A binder for the histidine kinase/HSP90-like ATPase domain-containing protein from Thermoleophilia faces a twofold chemical problem. The site combines an exposed β-strand edge, whose backbone needs hydrogen-bond partners, with a largely nonpolar helical surface bordered by charges. The starting 75-residue minibinder lays a strand along the edge and a helix against that surface. All structures and binding outcomes here are computed rather than measured.

Target: MPAPDKISFETPLHGEFGPVVRLIVGGIAARADFGFEAMDDLQLAVERLLAEAGSDGDVKLSFELRADGIRTRIGPLPEREIAQALQDPEGAPGTLTLGRILSAVVDSYGVEESTDGHIVVRLEKLGRGGP

Starting binder: MSKPKLTEEEIRAFVKIILKPGGKDSPAYKLFKKLADKYPAIKVTGNTLEIKLNEKFFKNIKKELSDYIKELKKQ

Folding the sequences together gives this model.
Amino acid sequence: MPAPDKISFETPLHGEFGPVVRLIVGGIAARADFGFEAMDDLQLAVERLLAEAGSDGDVKLSFELRADGIRTRIGPLPEREIAQALQDPEGAPGTLTLGRILSAVVDSYGVEESTDGHIVVRLEKLGRGGP
Amino acid sequence: MSKPKLTEEEIRAFVKIILKPGGKDSPAYKLFKKLADKYPAIKVTGNTLEIKLNEKFFKNIKKELSDYIKELKKQ
Repeated sequence: MPAPDKISFETPLHGEFGPVVRLIVGGIAARADFGFEAMDDLQLAVERLLAEAGSDGDVKLSFELRADGIRTRIGPLPEREIAQALQDPEGAPGTLTLGRILSAVVDSYGVEESTDGHIVVRLEKLGRGGP
Repeated sequence: MSKPKLTEEEIRAFVKIILKPGGKDSPAYKLFKKLADKYPAIKVTGNTLEIKLNEKFFKNIKKELSDYIKELKKQ
């Protein structure tokens, strides 16, 4: 197998594929020499983002393995639902929202250009020279 | 409820053959080549690997993964 620096998967969103996606993300993180904590963080970010996308249809995940980390793109995702999940609910401080989780576990995230009410979410996770 | 028909061991084997198969003579590399040649769900273009996951694809490759795991355990 060549050593690809771009890996992408298209997967159904329904929950039977969640464990498969988690193992794939773990393997990609290991290939980028992530330590256990960074691998877990990336897995959690992906899992929580997909959970906000619902259970119907398919999604594409792409991973660019860079010298200093992994750039992940996930989409198409429903723009309005993701935007709502990123917002902190009023009157519920301390609630673990999608936005709070992503801020805690990845180095940066953003929403890329939307088309027809769907977006791509970009995640950046640096490898800190794991053990 | 429908779920992927692969066991956890088979899923881990699948992940290994697509992400870290080893050299050309390894059993994992040979299985990867067989699957990539047979199934359009696996595309390799330059340094890019693309995989389309679905229940049909997993059903189609289950026997090959099971046989691969059995052969590894004989060695």

Each mutant is built on and compared with the reference, the best design so far. Substitutions are always in the binder.

## Mutant 1: Y29A and L49I

Y29 grazes target M1, while L49, on the pairing strand, packs against target P4 and I7. With both substitutions in place, the binder is predicted to underperform the reference. A29 makes no lasting contact, and I49 keeps its backbone hydrogen bonds but loses target I7. Isoleucine's earlier branching may shorten its reach, though the pair leaves the cause open.

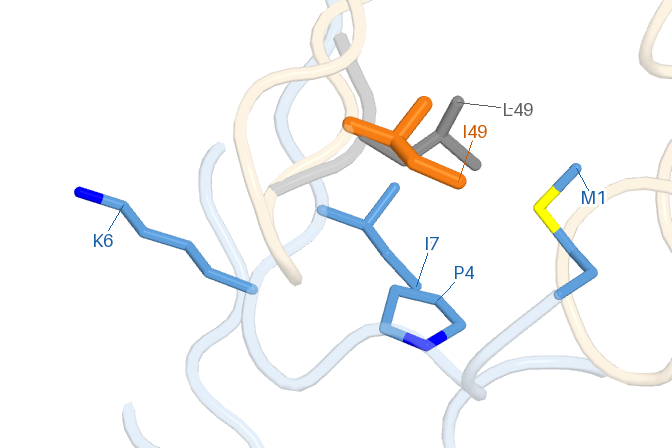
L49I near target P4, K6 and I7, with the old side chain gray, the new one orange and target residues blue. Each close-up shows one of several predicted models, with close polar atoms joined by dashes; some don't hold up in repeat predictions, and the text doesn't count them.

## Mutant 2: N47E and L53A

N47 pairs with the backbone of target D5 and K6, and L53 covers target F9, T11 and F17. These substitutions are predicted to undermine the interaction. E47 brings negative charge close to target D5, and A53 no longer reaches T11 or F17. Either repulsion or lost packing could be responsible.

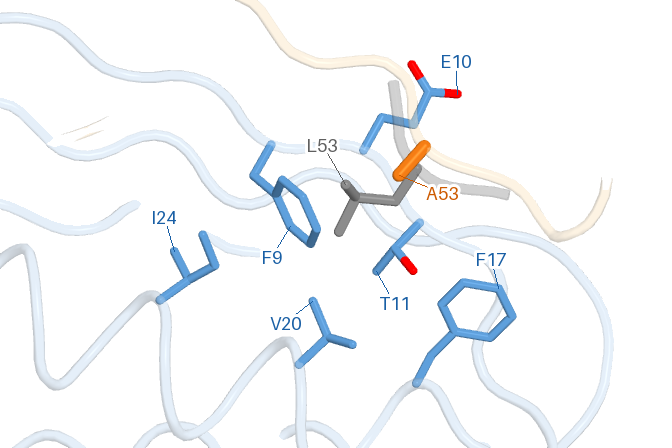
L53A near target F9, T11 and F17.

## Mutant 3: K20R and L72E

K20 lies against target R31, and L72 is away from the interface. The computed outcome is binding roughly on par with the reference. R20 preserves both the positive charge and the contact, and E72 stays clear of the target.

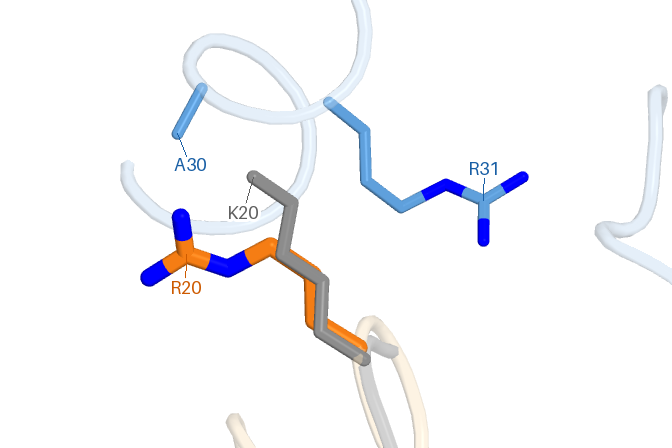
K20R beside target A30 and R31.

## Mutant 4: K52E and L53N

K52 brushes target E10, and L53 covers the patch around target F9 and F17. According to the prediction, this mutant binds far worse than the reference. No reliable bound arrangement emerges, so explanations are tentative: glutamate may repel target E10, and polar asparagine may suit the aromatic patch poorly.

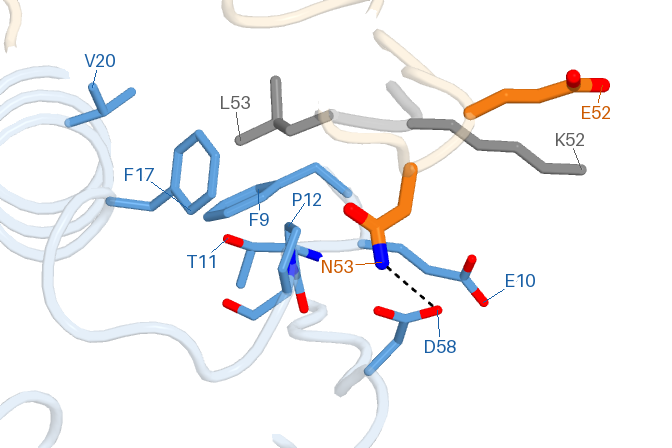
K52E and L53N with target F9, E10, T11 and F17.

## Mutant 5: K20F

K20 touches only target R31, a residue of like charge. The substitution is predicted to strengthen binding, and this mutant becomes the reference. F20 spreads over target G27, A30 and R31. Small glycine and alanine residues probably leave a shallow shelf for the ring, and removing a positive charge beside arginine may also help.

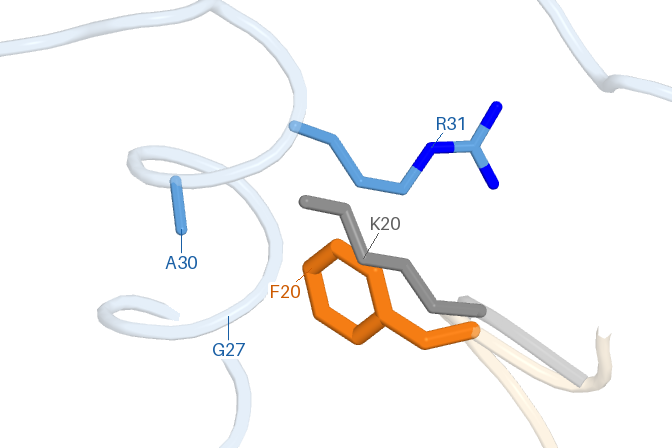
K20F beside target G27, A30 and R31.

## Mutant 6: I11Y

I11, in the first helix, packs against target V20 and L23. With I11Y in place, the binder appears to match the reference in predicted binding. Y11 keeps target V20 but gives up L23, suggesting that this position needs no exact fit.

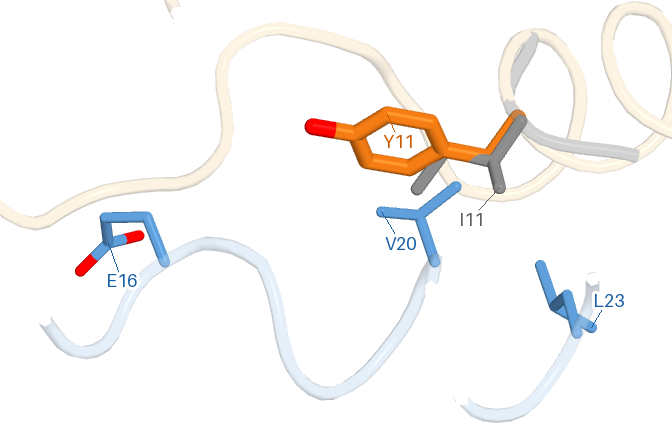
I11Y near target V20 and L23.

## Mutant 7: K5L and F58L

K5 has no lasting target contact, while F58 rests on target F17 and V20. Together the substitutions reinforce the modelled interaction, and both pass into the new reference. L5 packs against target E16 and F17, L58 retains F17, and binder I11 gains target P19, although binder E55 leaves F17. Added nonpolar cover is a plausible reason, but neither substitution can be credited alone.

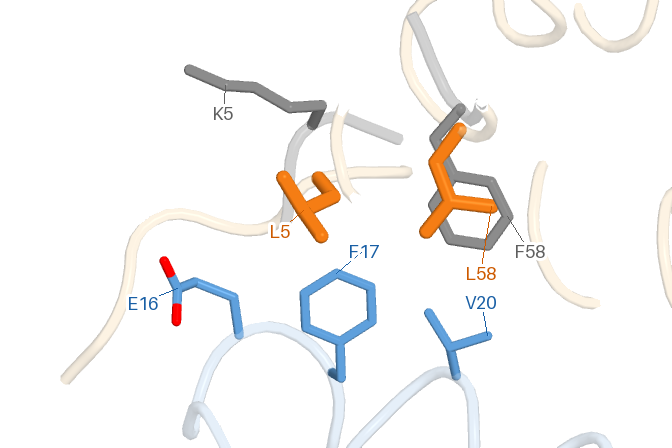
K5L and F58L around target E16, F17 and V20.

## Mutant 8: L19F and L49I

L19 nestles among target I7, G27 and I28, and L49 also touches I7. The model indicates much looser binding than the reference. F19 adds packing against target I24 and R31, but I49 loses I7 and binder F20 loses target G27. Changing both leucines may disturb their shared fit around I7.

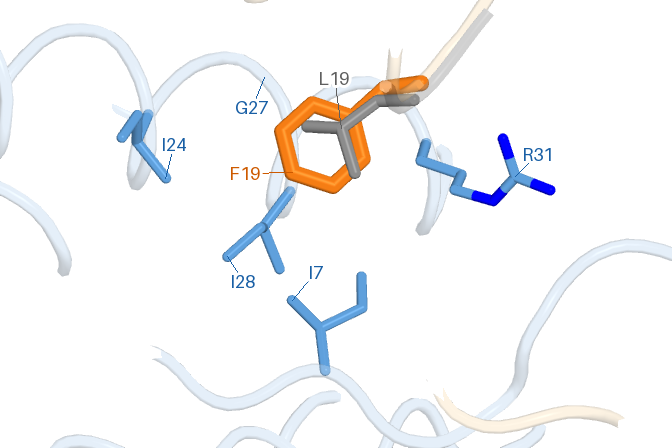
L19F among target I7, I24, G27, I28 and R31.

## Mutant 9: Y29A and T48S

Y29 now has no persistent target contact, and T48 leans on target K6. According to the prediction, this mutant binds about as well as the reference. A29 stays off the target and S48 only skims P4 and K6, so threonine's methyl group seems dispensable. The tolerance of Y29A also points to L49I as the liability in mutant 1.

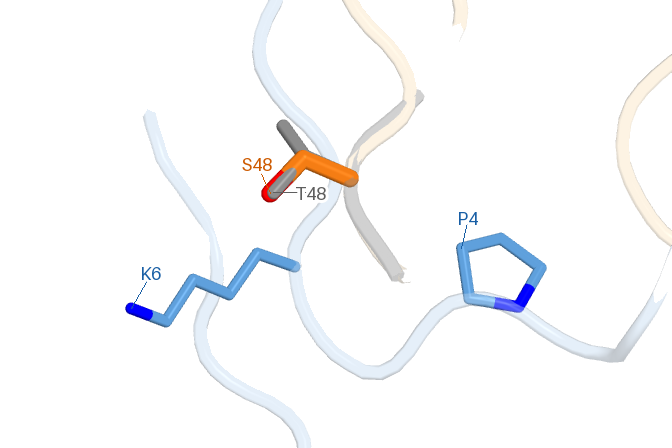
T48S near target P4 and K6.

## Mutant 10: N54T

N54, in a loop, lightly touches target P12 and F17. The substitution is predicted to leave binding essentially unchanged. T54 merely grazes target F17, as befits a position at the rim of the interface.

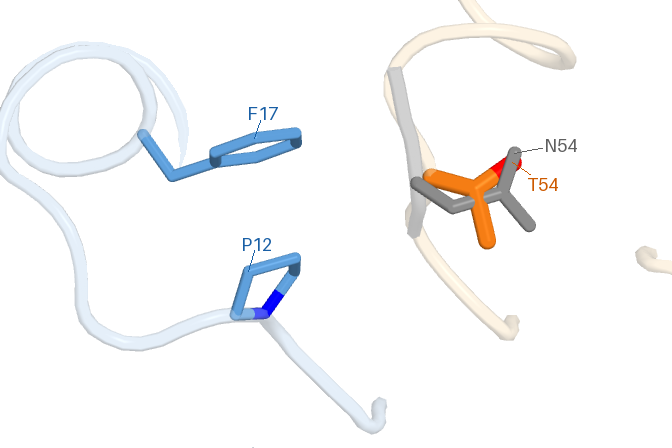
N54T near target P12 and F17.

## Mutant 11: I11T and N54T

I11 contacts target P19, V20 and L23, while N54 sits at the rim. With both threonines in place, the binder is expected to match the reference. T11 loses target P19 but holds V20 and L23, and T54 remains marginal. Position 11 apparently accepts smaller as well as larger side chains.

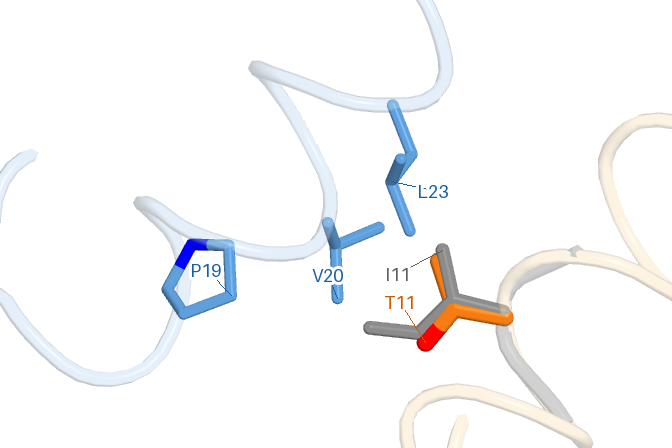
I11T beside target P19, V20 and L23.

## Mutant 12: L49I

L49 packs against target P4 and I7 and hydrogen-bonds to the backbone of K6 and S8. This substitution alone undermines the predicted interaction. Strand pairing survives, but I49 again misses target I7, and binder V15 loses target L23. Since leucine and isoleucine are isomers, shape rather than hydrophobicity is the likely cause.

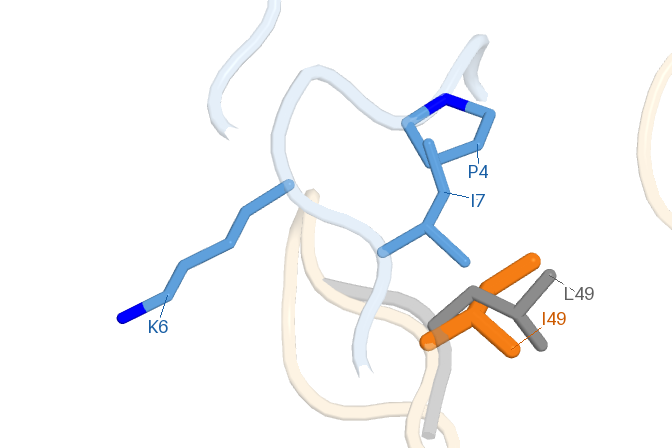
L49I beside target P4, K6 and I7.

## Mutant 13: T48S and N54T

T48 rests on target K6, and N54 skims target P12 and F17. The calculation puts binding about level with the reference. Both new side chains touch the target only lightly, and these peripheral changes seem as harmless together as they are apart.

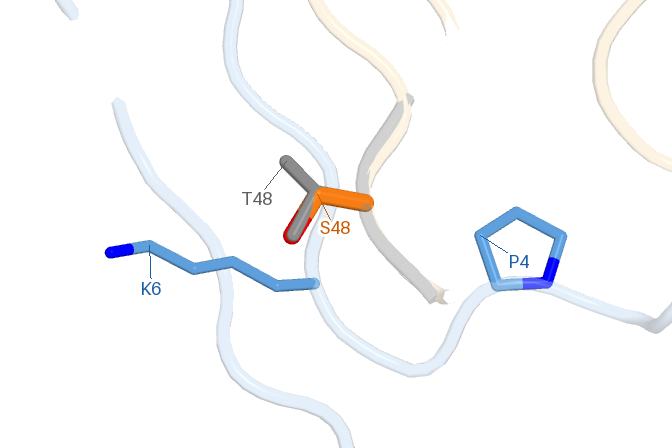
T48S beside target P4 and K6.

## Mutant 14: I11T and L19F

I11 lies on target P19, V20 and L23, and L19 fits among target I7, G27 and I28. According to the prediction, this mutant binds worse than the reference. T11 loses target P19, F19 adds I24, and binder F20 slips off G27. Because I11T is tolerated in mutant 11, suspicion falls on the ring at position 19.

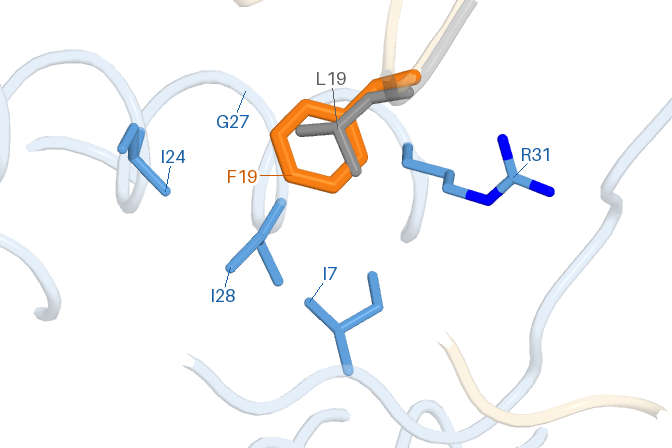
L19F with target I7, I24, G27 and I28.

## Mutant 15: F14L and L19K

F14 packs against target I24, near the hollow that holds L19. The pair is predicted to weaken binding greatly. L14 loses steady contact, K19 abandons target I7 and I28, and binder F20 leaves its shelf entirely. Placing a charge in a nonpolar hollow beside target R31 is probably costly, though the smaller residue at 14 may contribute.

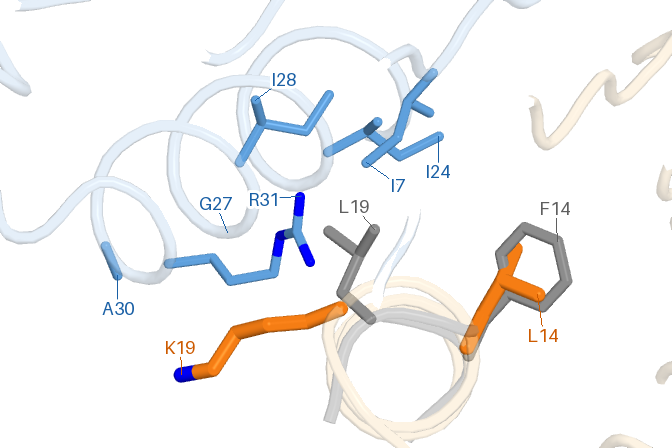
F14L and L19K near target I7, I24, I28 and R31.

## Mutant 16: L19F

L19 contacts target I7, G27 and I28, and makes a backbone hydrogen bond to R31. With L19F alone, the binder is predicted to underperform the reference. F19 keeps those contacts and adds target I24, yet binder F20 again loses G27. The ring probably crowds the hollow and shifts its neighbor, so more contact need not mean a better fit.

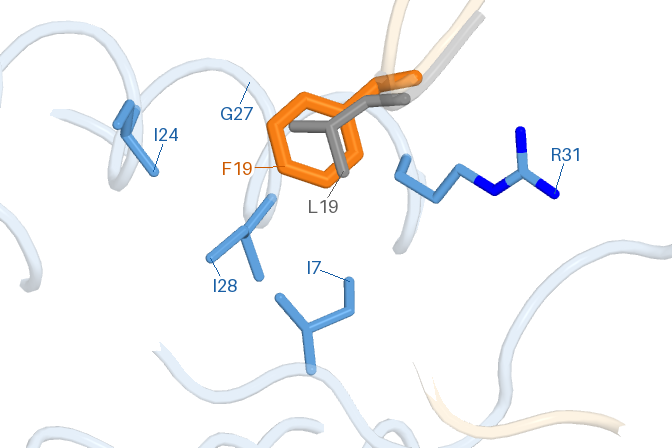
L19F against target I7, I24, G27, I28 and R31.

## Mutant 17: F20A

F20 covers target G27, A30 and R31. Its replacement undermines the modelled interaction. A20 makes no lasting contact. Since alanine is also uncharged, the advantage of phenylalanine probably involves packing, beyond any relief of charge repulsion.

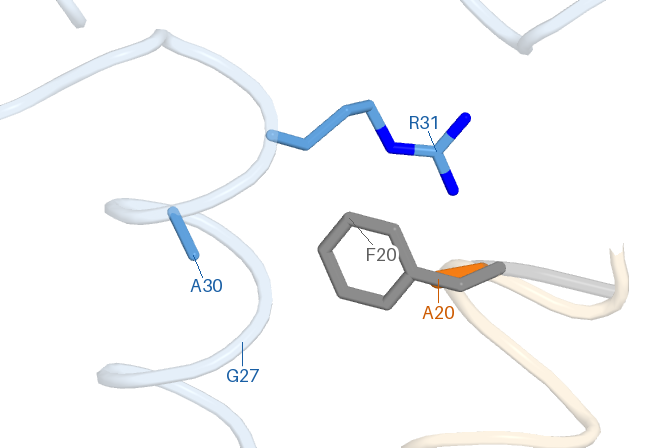
F20A near target G27, A30 and R31.

## Mutant 18: L49Y and I51H

L49 packs against target P4 and I7, and I51 against target F9. The computed outcome is far looser binding than the reference. Backbone pairing persists and H51 still touches target F9, but Y49, like isoleucine before it, misses I7. That loss and the greater polarity of histidine may both matter.

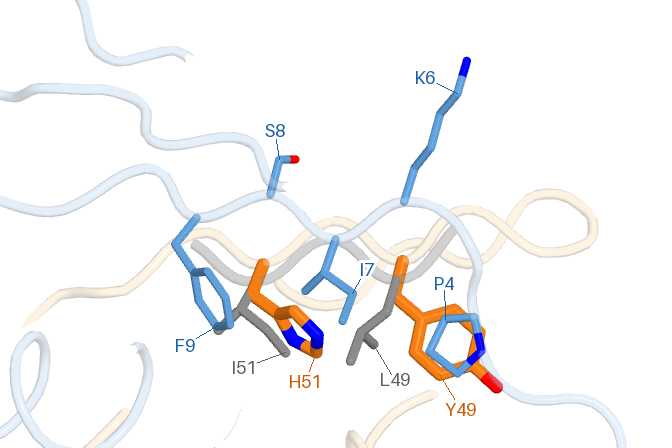
L49Y and I51H along target P4, I7, S8 and F9.

## Mutant 19: L19S and L53H

L19 occupies the hollow by target I7 and I28, and L53 covers target F9, T11 and F17. According to the prediction, this mutant binds far worse than the reference. The model finds no dependable placement for it. Making both nonpolar anchors polar is a plausible cause, but their shares cannot be separated.

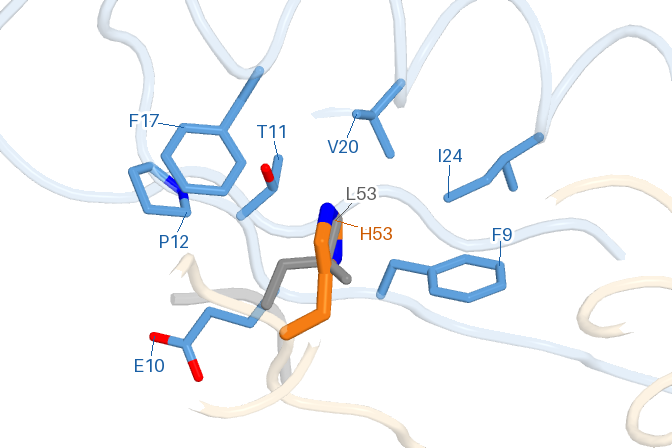
L53H near target F9, T11 and F17.

## What the target asks of a binder

The best design is mutant 7, which carries K5L, K20F and F58L. It has a confidently modelled interface and is predicted to bind better than the starting binder.

Final binder: MSKPLLTEEEIRAFVKIILFPGGKDSPAYKLFKKLADKYPAIKVTGNTLEIKLNEKFLKNIKKELSDYIKELKKQ

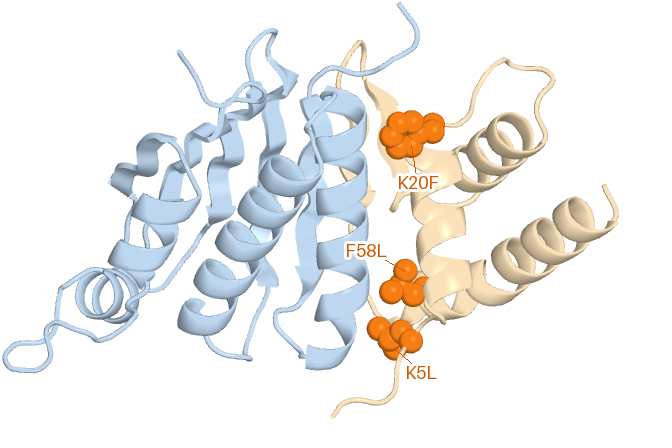
The final complex, with the target pale blue, the binder pale orange and the substituted side chains as orange spheres.

The predictions favor backbone pairing from binder positions 47, 49, 51 and 53 along the target edge from D5 to E10, backed by well-fitted nonpolar side chains. Leucine is preferred at 19, among target I7, G27 and I28, and at 49, where it reaches I7. Phenylalanine is preferred at 20, over target G27, A30 and R31. Leucines at 5 and 58 are favored as a pair around target F17. I51 and L53 on target F9, and F14 on target I24, appear worth keeping, although they are changed only in combinations. Positions 11, 29, 48, 54 and 72 tolerate the substitutions tried.

The predictions argue against isoleucine at 49, phenylalanine at 19 and alanine at 20. Less directly, they discourage tyrosine at 49, polar or charged residues at 19, 51 and 53, shrinking 53, and acidic side chains beside target D5 or E10.